Target, ferrous iron transport protein A from Microthrixaceae (possibly a single domain of it): MAPRIITPADEARDIVKNDVVELIEDLPGIPAGTLGKVMMVTGFTWVRFNVLFTNGVNIGQIDRAKLRLLTKDEAKAARKAVRAA

Starting binder, a nanobody: QVQLVESGGGLVQPGGSLRLSCAASGFSISGSNVQEIGWFRQAPGQGLEAVAAIRGFNNSIYYADSVKGRFTISRDNSKNTLYLQMNSLRAEDTAVYYCAAILLNPRLPFSFDEYWGQGTLVTVSS

Predicted structure:
């Protein structure tokens, strides 16, 4: 078990693996508004995210500032909408 | 197998200098799979604090506010060694200093491993 490390990245740790997020700025081939699932969270000092987006594209090294964490209700609705499609 | 070995700690008077070394084996400290490598310290009775670190990908450097202007992190790729130059040392810098790295697993998506050295003690005292 790794000890807790005091870093400037602590606020970014509100997002964890398997969370559903929304991209809030364009990335190459992925418009803002695209939803995705957090597949990996890494870093001691800088927290970076790897996200699998609904268009099937997997993007790493994403900073917290580019992601909006969906609420529990929003995430539930998003997963239901994907299954109904 | 990945290994990090710190050295260079010791007893030093306030205002003095030390250079810590972290010899890496089992991976390249400049390799593309290095997510982060840096120095972390733990003073008696306290948690770990990030002191200085190099971000993989873009090589950005972090320093804790308490050490800015006094400490310098660097790498020597030919020796596969990370350094921390500590100048103008103060009593509050007394701690065990750890070298640590995060390596992305090149074979498994979404997988990484964390590695820590054994630590080297730095004591700053009159």
């Amino acid at each position: 078990m790794a000890p807790r490390i005091i870093t400037p990245a602590d606020e970014a740790r509100d997002i964890v693996k398997n969370d559903v997020v929304e991209l809030i700025e364009d990335l190459p081939g992925i418009p803002a508004g695209t939803l995705g699932k957090v597949m990996m969270v890494t870093g001691f000092t800088w927290v970076r995210f790897n996200v699998l987006f609904t268009n099937g594209v997997n993007i790493g090294q994403i900073d917290r500032a580019k992601l909006r964490l969906l609420t529990k209700d929003e995430a539930k609705a998003a997963r239901k909408a994907v299954r109904a499609a | 197998q990945v290994q990090l070995v710190e050295s260079g700690g010791g007893l030093v008077q306030p205002g003095g200098s030390l250079r810590l070394s972290c010899a890496a084996s089992g991976f390249s400290i400049s390799g593309s799979n290095v997510q982060e490598i840096g120095w972390f310290r733990q003073a008696p009775g306290q948690g770990l604090e990030a002191v200085a670190a190099i971000r993989g990908f873009n090589n950005s450097i972090y320093y804790a506010d308490s050490v800015k202007g006094r400490f310098t992190i660097s790498r020597d790729n030919s020796k596969n060694t990370l350094y921390l130059q500590m100048n103008s040392l103060r009593a509050e810098d007394t701690a065990v200093y750890y070298c640590a790295a995060i390596l992305l697993n090149p074979r498994l998506p979404f997988s990484f491993d964390e590695y820590w050295g054994q630590g080297t003690l730095v004591t700053v005292s009159s």

The site centres on target residues Met39 to Arg48, where a strand leads into a loop bearing Phe44, Thr45 and Trp46, and takes in the target's N-terminal segment. The nanobody meets it with its framework and its three variable loops, CDR1 to CDR3. Numbering runs sequentially along each chain, without an antibody scheme.

All structures and outcomes here are computed predictions, and no binding has been measured. Each trial alters the reference, meaning the best design so far, and is compared with it.

## Trial 1: position 35

What follows from changing the binder's glutamine 35 to tyrosine, in CDR1?

Result: A predicted loss, so glutamine stays. Gln35 hydrogen-bonds to target Thr42 and Gln61 and rests against target Arg48. The tyrosine variant cannot be placed reliably, and its ring may be too bulky for this polar spot.

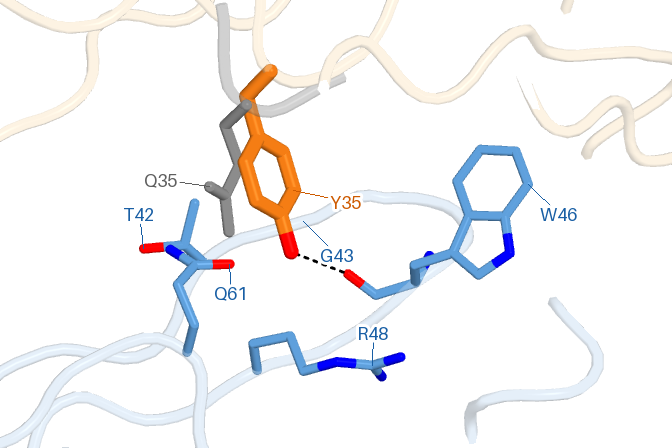
Glutamine 35 to tyrosine near target Thr42, Arg48 and Gln61, with the old side chain gray, the new one orange and target residues blue. Here and below, any dashes link polar atoms that lie close in one sampled model; only those that persist from model to model count as bonds in the text.

## Trial 2: position 36

How does the neighbouring replacement, glutamate 36 to phenylalanine, fare?

Result: It is expected to hurt badly and is dropped. Glu36 hydrogen-bonds to the backbone of target Phe44 and Thr45, and to the Thr45 side chain. Phenylalanine cannot make these bonds, which may explain why no dependable binding arrangement emerges.

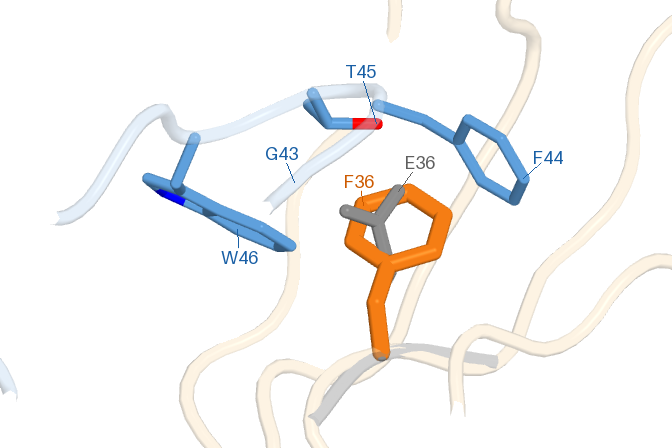
Glutamate 36 to phenylalanine, overlaid on the earlier pose, with target Gly43 through Trp46.

## Trial 3: position 102

In CDR3, what is the effect of isoleucine 102 to tryptophan?

Result: This is expected to hurt, and the reference stands. Ile102 fits against target Gly43 and Phe44. With tryptophan the modelled complex becomes uncertain, perhaps because there is too little room for a double ring.

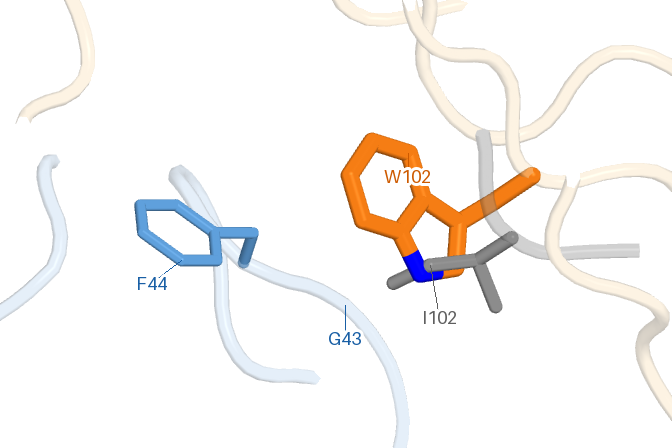
Isoleucine 102 to tryptophan beside target Gly43 and Phe44.

## Trial 4: position 55

What does arginine 55 to leucine do in CDR2?

Result: It brings a predicted gain and enters the reference. Arg55 lies against target Trp46 and forms a salt bridge with target Asp63, but sits close to the target's positively charged Arg48. Leucine keeps only the Trp46 contact. Binder Glu36 gains a salt bridge to Arg48, although it and binder Ala53 and Tyr62 lose touch with Trp46. Relief of charge repulsion plausibly outweighs the lost contacts.

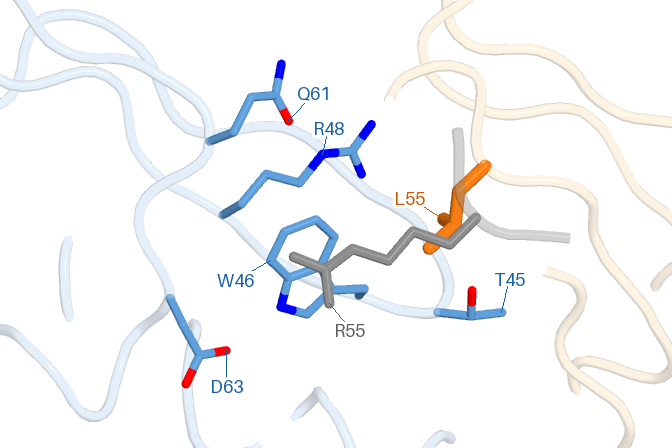
Arginine 55 to leucine among target Trp46, Arg48 and Asp63.

## Trial 5: position 112

How does CDR3 take phenylalanine 112 to proline?

Result: The replacement is a predicted loss and is set aside. Phe112 spans target Met40, Val41 and Thr42, while proline reaches only Met40. Reduced coverage of this strand is a likely cause, and proline may also constrain the binder's loop.

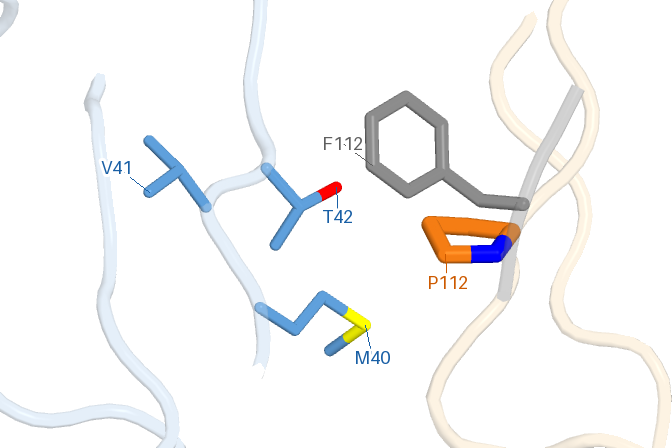
Phenylalanine 112 to proline with target Met40, Val41 and Thr42.

## Trial 6: position 55

What about leucine 55 to lysine?

Result: Lysine is expected to hurt, so leucine remains. Both touch target Trp46, but the salt bridge from binder Glu36 to target Arg48 disappears. Together with the arginine comparison, this suggests that positive charge is unwelcome here.

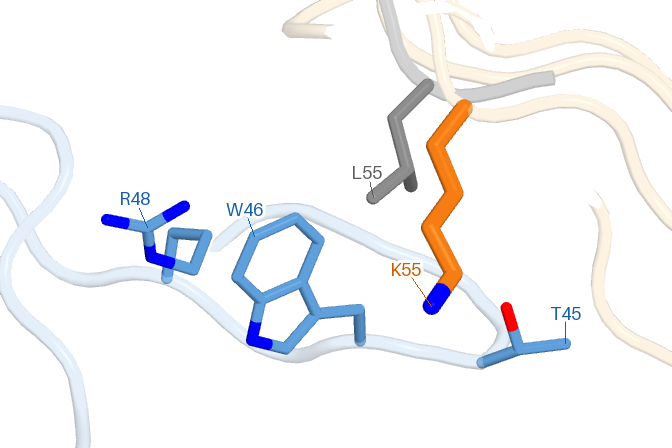
Leucine 55 to lysine near target Thr45, Trp46 and Arg48.

## Trial 7: positions 104 and 110

What happens when CDR3 receives both leucine 104 to tryptophan and phenylalanine 110 to valine?

Result: The pair gives a predicted loss, and neither is kept. Leu104 contacts target Met40, whereas tryptophan finds no stable partner. Phe110 covers target Met39, Asn50 and Asn58, whereas valine only grazes Met40 and Asn50. Both positions lose packing, so the blame cannot be assigned to either alone.

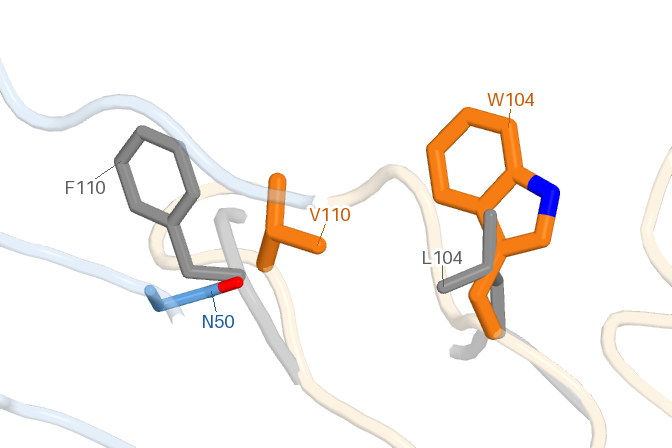
Leucine 104 to tryptophan and phenylalanine 110 to valine with target Asn50, the old binder overlaid on the new pose.

## Trial 8: position 112

How does phenylalanine 112 to glycine compare with the reference?

Result: A large predicted loss rules it out. Contact with target Met40, Val41 and Thr42 shrinks to a faint touch on Met40, and binder Gln35 and Glu36 lose their bonds to target Arg48. Removing the ring probably leaves a gap and loosens nearby parts of the interface.

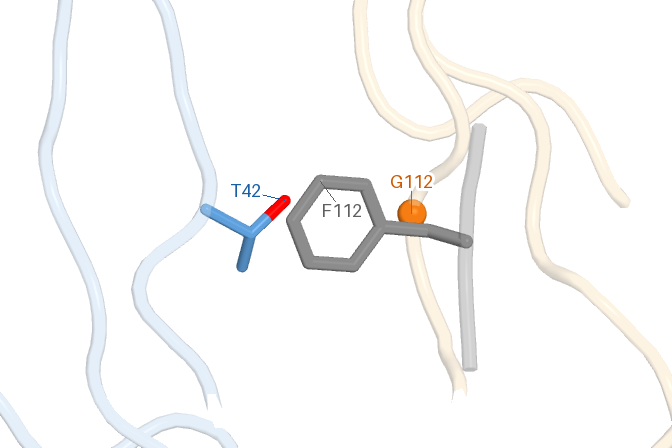
Phenylalanine 112 to glycine with target Thr42, the old binder overlaid on the new pose.

## Trial 9: position 35

Back in CDR1, what comes of glutamine 35 to aspartate?

Result: Aspartate is expected to help and is carried forward. In the reference, Gln35 holds target Arg48 through a backbone hydrogen bond, while Asp35 makes a salt bridge to it. A second negative charge beside binder Glu36 appears to suit this arginine.

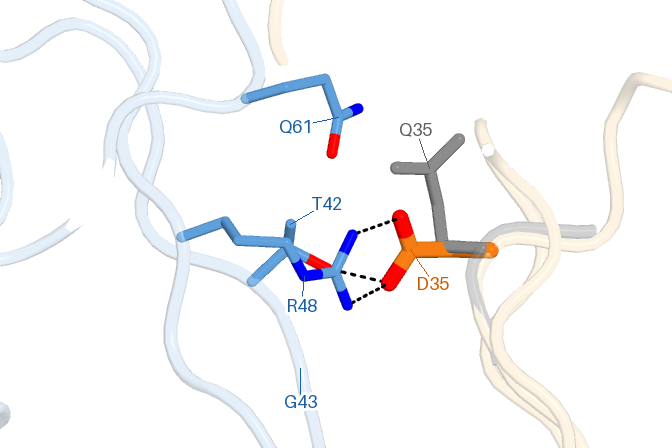
Glutamine 35 to aspartate near target Thr42, Arg48 and Gln61.

## Trial 10: position 102

What is the outcome of isoleucine 102 to valine?

Result: The predicted loss is large, and isoleucine is retained. Valine, one carbon smaller, still meets target Phe44 but no longer reaches Gly43. Since tryptophan also fares poorly, a close fit seems necessary, though one lost contact hardly explains the size of the effect.

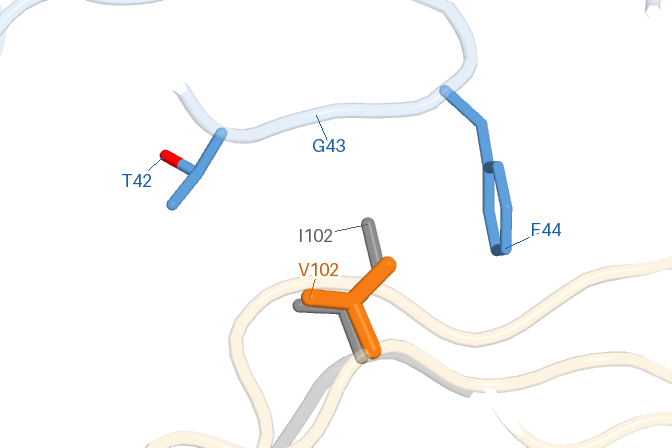
Isoleucine 102 to valine beside target Thr42, Gly43 and Phe44.

## Trial 11: position 62

How does the design respond to tyrosine 62 to threonine in CDR2?

Result: Threonine is expected to hurt and is discarded. Tyr62 leans on target Thr45, which the shorter side chain scarcely reaches. A new contact between binder Tyr98 and target Pro3 apparently does not compensate.

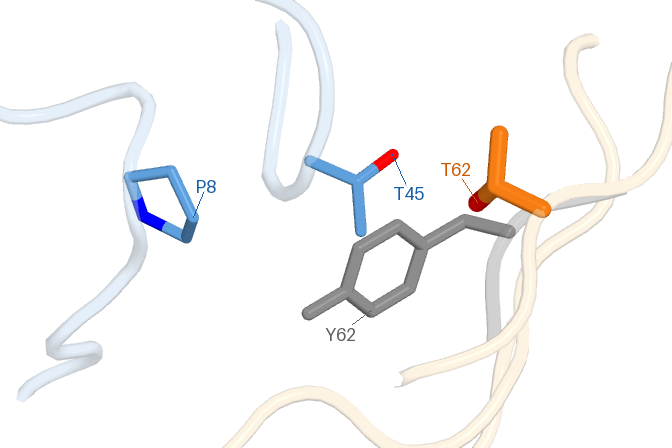
Tyrosine 62 to threonine with target Pro8 and Thr45.

## Trial 12: position 114

What does glutamate 114 to phenylalanine do near the end of CDR3?

Result: It produces a predicted loss, leaving the reference as it is. Like glutamate, the ring contacts target Phe44, and it adds target Ala2. However, binder Trp116 loses its own hold on Phe44, so the new ring may displace a more useful contact.

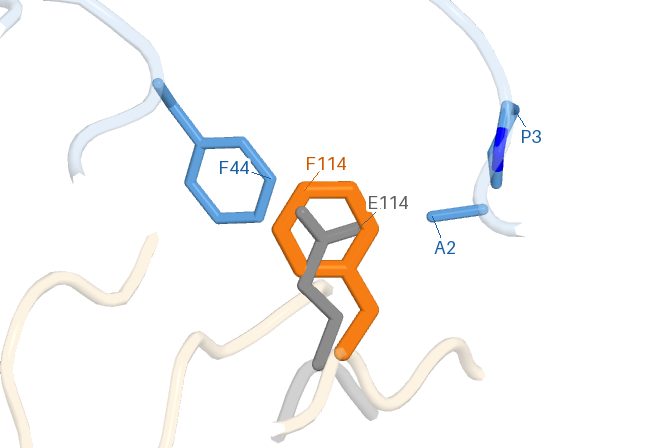
Glutamate 114 to phenylalanine near target Ala2, Pro3 and Phe44.

## Trial 13: position 104

Where does leucine 104 to phenylalanine leave the design?

Result: Little change is predicted, and leucine stays. Either side chain rests on target Met40, suggesting that both meet the need for a hydrophobic partner. An added hydrogen bond from binder Asp35 to the backbone of target Gly43 brings no evident benefit.

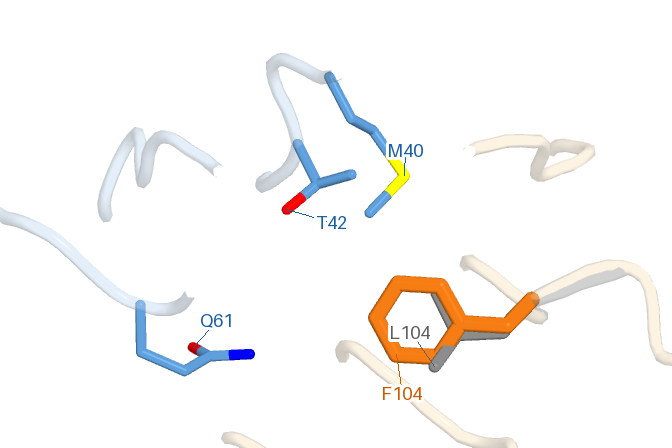
Leucine 104 to phenylalanine with target Met40, Thr42 and Gln61.

## Trial 14: positions 55 and 112

What is the joint effect of leucine 55 to threonine and phenylalanine 112 to tyrosine?

Result: Together they give a predicted gain, and both join the reference. Thr55 keeps the contact with target Trp46 and adds one with Arg48, without bringing a positive charge. Tyr112 preserves the packing against target Met40 and Thr42 and adds a hydrogen bond to the Val41 backbone. Binder Asn58 also comes to rest on target Trp46. Either replacement, or both, could be responsible.

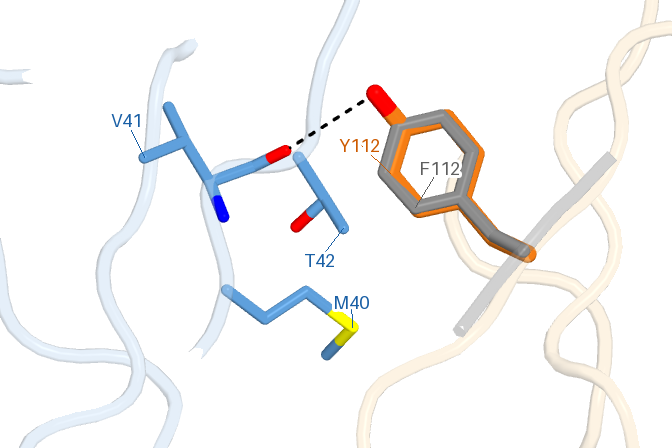
Phenylalanine 112 to tyrosine beside target Met40, Val41 and Thr42.

## Trial 15: positions 57 and 58

In CDR2, how do phenylalanine 57 to tyrosine and asparagine 58 to aspartate fare together?

Result: The prediction is about level, so neither is adopted. Either ring at 57 lies against target Trp46 and Gln61. Binder Asp58 only brushes Trp46, where asparagine sits more closely, but the pair shows no clear net cost.

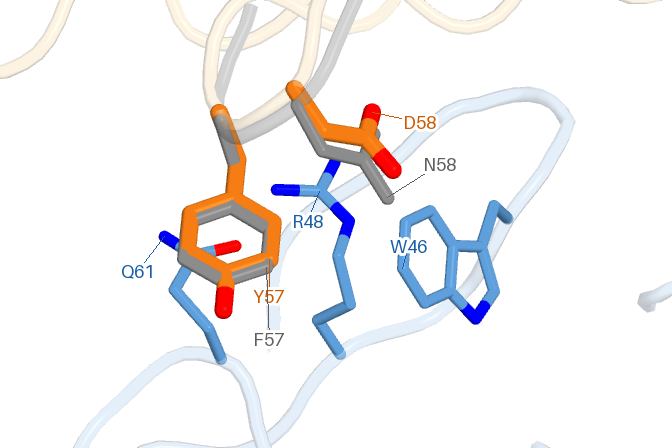
Phenylalanine 57 to tyrosine and asparagine 58 to aspartate near target Trp46, Arg48 and Gln61.

## Trial 16: position 53

What follows from alanine 53 to leucine, also in CDR2?

Result: Leucine is expected to hurt severely and is rejected. Ala53 makes only marginal contact with target Thr45, and the variant has no trustworthy placement. Crowding is a reasonable inference, since a small residue with little contact may still have no room to grow.

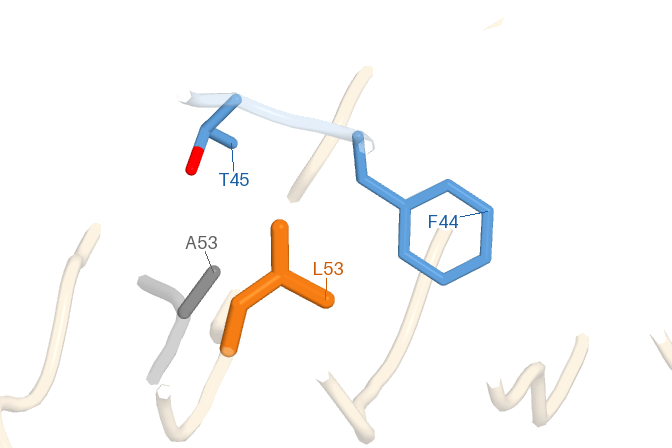
Alanine 53 to leucine with target Phe44 and Thr45.

## Trial 17: position 60

How does serine 60 to arginine, further along CDR2, affect the design?

Result: It is predicted to be roughly neutral, and serine remains. Ser60 skims target Trp46, while arginine lies against it, and binder Phe57 gains a contact with target Arg48. The contacts do not explain why this extra packing yields nothing.

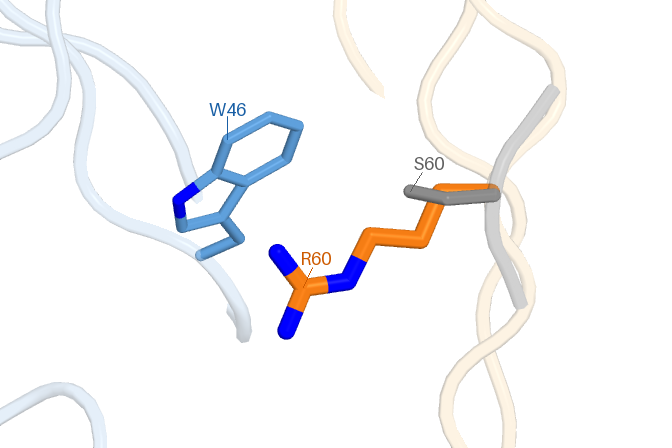
Serine 60 to arginine beside target Trp46.

## Trial 18: position 112

What happens with tyrosine 112 to tryptophan?

Result: No appreciable difference is expected, so the reference keeps tyrosine. Tryptophan likewise covers target Met40 and Thr42 and hydrogen-bonds to the Val41 backbone, so it seems able to do the same job. Binder Leu48 and Tyr62 lose some contacts with the target's N-terminal segment, without an overall penalty.

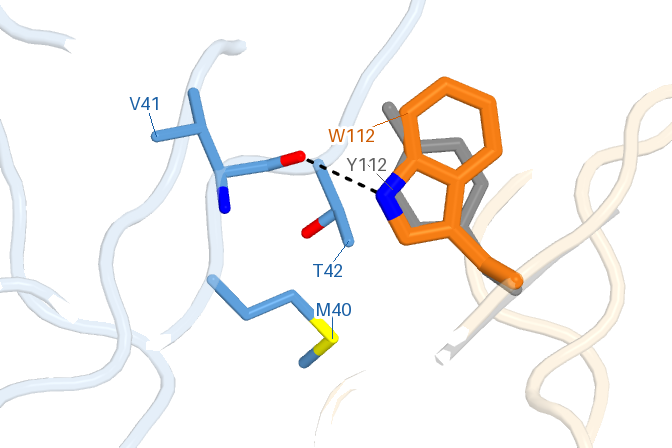
Tyrosine 112 to tryptophan with target Met40, Val41 and Thr42.

## Trial 19: position 36

What is the effect of glutamate 36 to tyrosine in CDR1?

Result: This is a large predicted loss, and glutamate stays. In the reference, Glu36 combines hydrogen bonds to target Phe44 and Thr45 with a salt bridge to Arg48. As with phenylalanine, the variant cannot be positioned with confidence, suggesting that a ring is no substitute for the carboxylate even when it carries a hydroxyl.

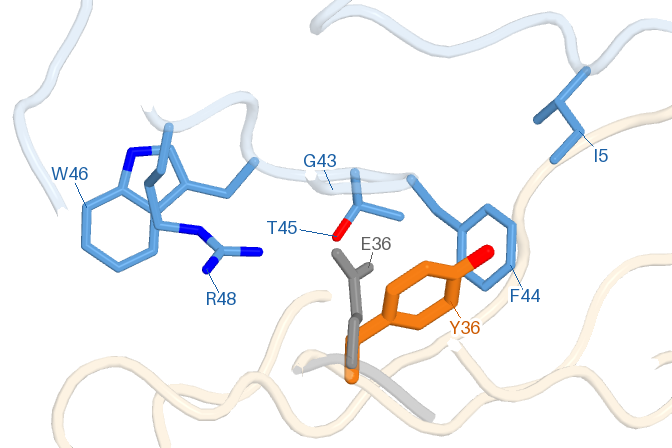
Glutamate 36 to tyrosine, overlaid on the earlier pose, with target Phe44, Thr45, Trp46 and Arg48.

## The resulting design

The best design overall is the reference from trial 14: QVQLVESGGGLVQPGGSLRLSCAASGFSISGSNVDEIGWFRQAPGQGLEAVAAITGFNNSIYYADSVKGRFTISRDNSKNTLYLQMNSLRAEDTAVYYCAAILLNPRLPFSYDEYWGQGTLVTVSS

It differs from the start by glutamine 35 to aspartate, arginine 55 to threonine and phenylalanine 112 to tyrosine. Together these amount to a large predicted gain, and the interface is modelled with moderate confidence.

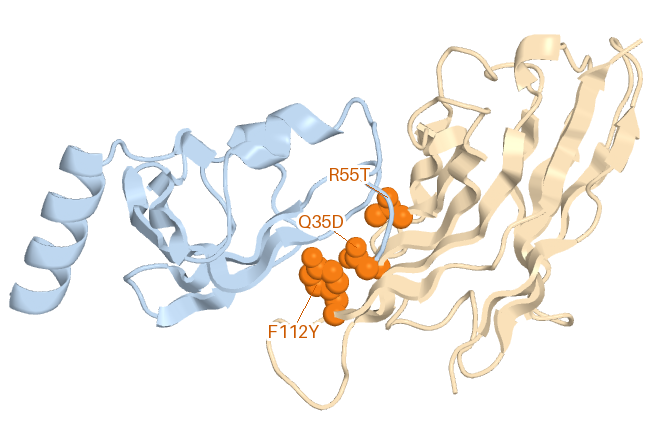
The whole final complex, with the target pale blue, the binder pale orange and side chains that differ from the start as orange spheres.

## What this target wants

Around target Arg48, the predictions favor acidic residues at binder positions 35 and 36, with Glu36 also bonding to the backbone of the target loop, and an uncharged residue at 55. Along target Met40 to Thr42, they favor an aromatic ring at binder 112, where tyrosine and tryptophan do about equally well, and leucine or phenylalanine at 104.

Target Phe44 is surrounded by binder Phe40, Ala100, Ile102, Glu114 and Trp116, and isoleucine is the preferred fit among the residues tried at 102. The favored design also keeps a small Ala53 and the rings of Tyr62 and Phe110, though the last is never tested alone. Binder positions 57, 58 and 60 appear more tolerant.

The predictions argue against positive charge at binder 55, aromatic rings at 35, 36 or 114, added bulk at 53, a larger or smaller residue at 102, and removal of the ring at 62 or 112.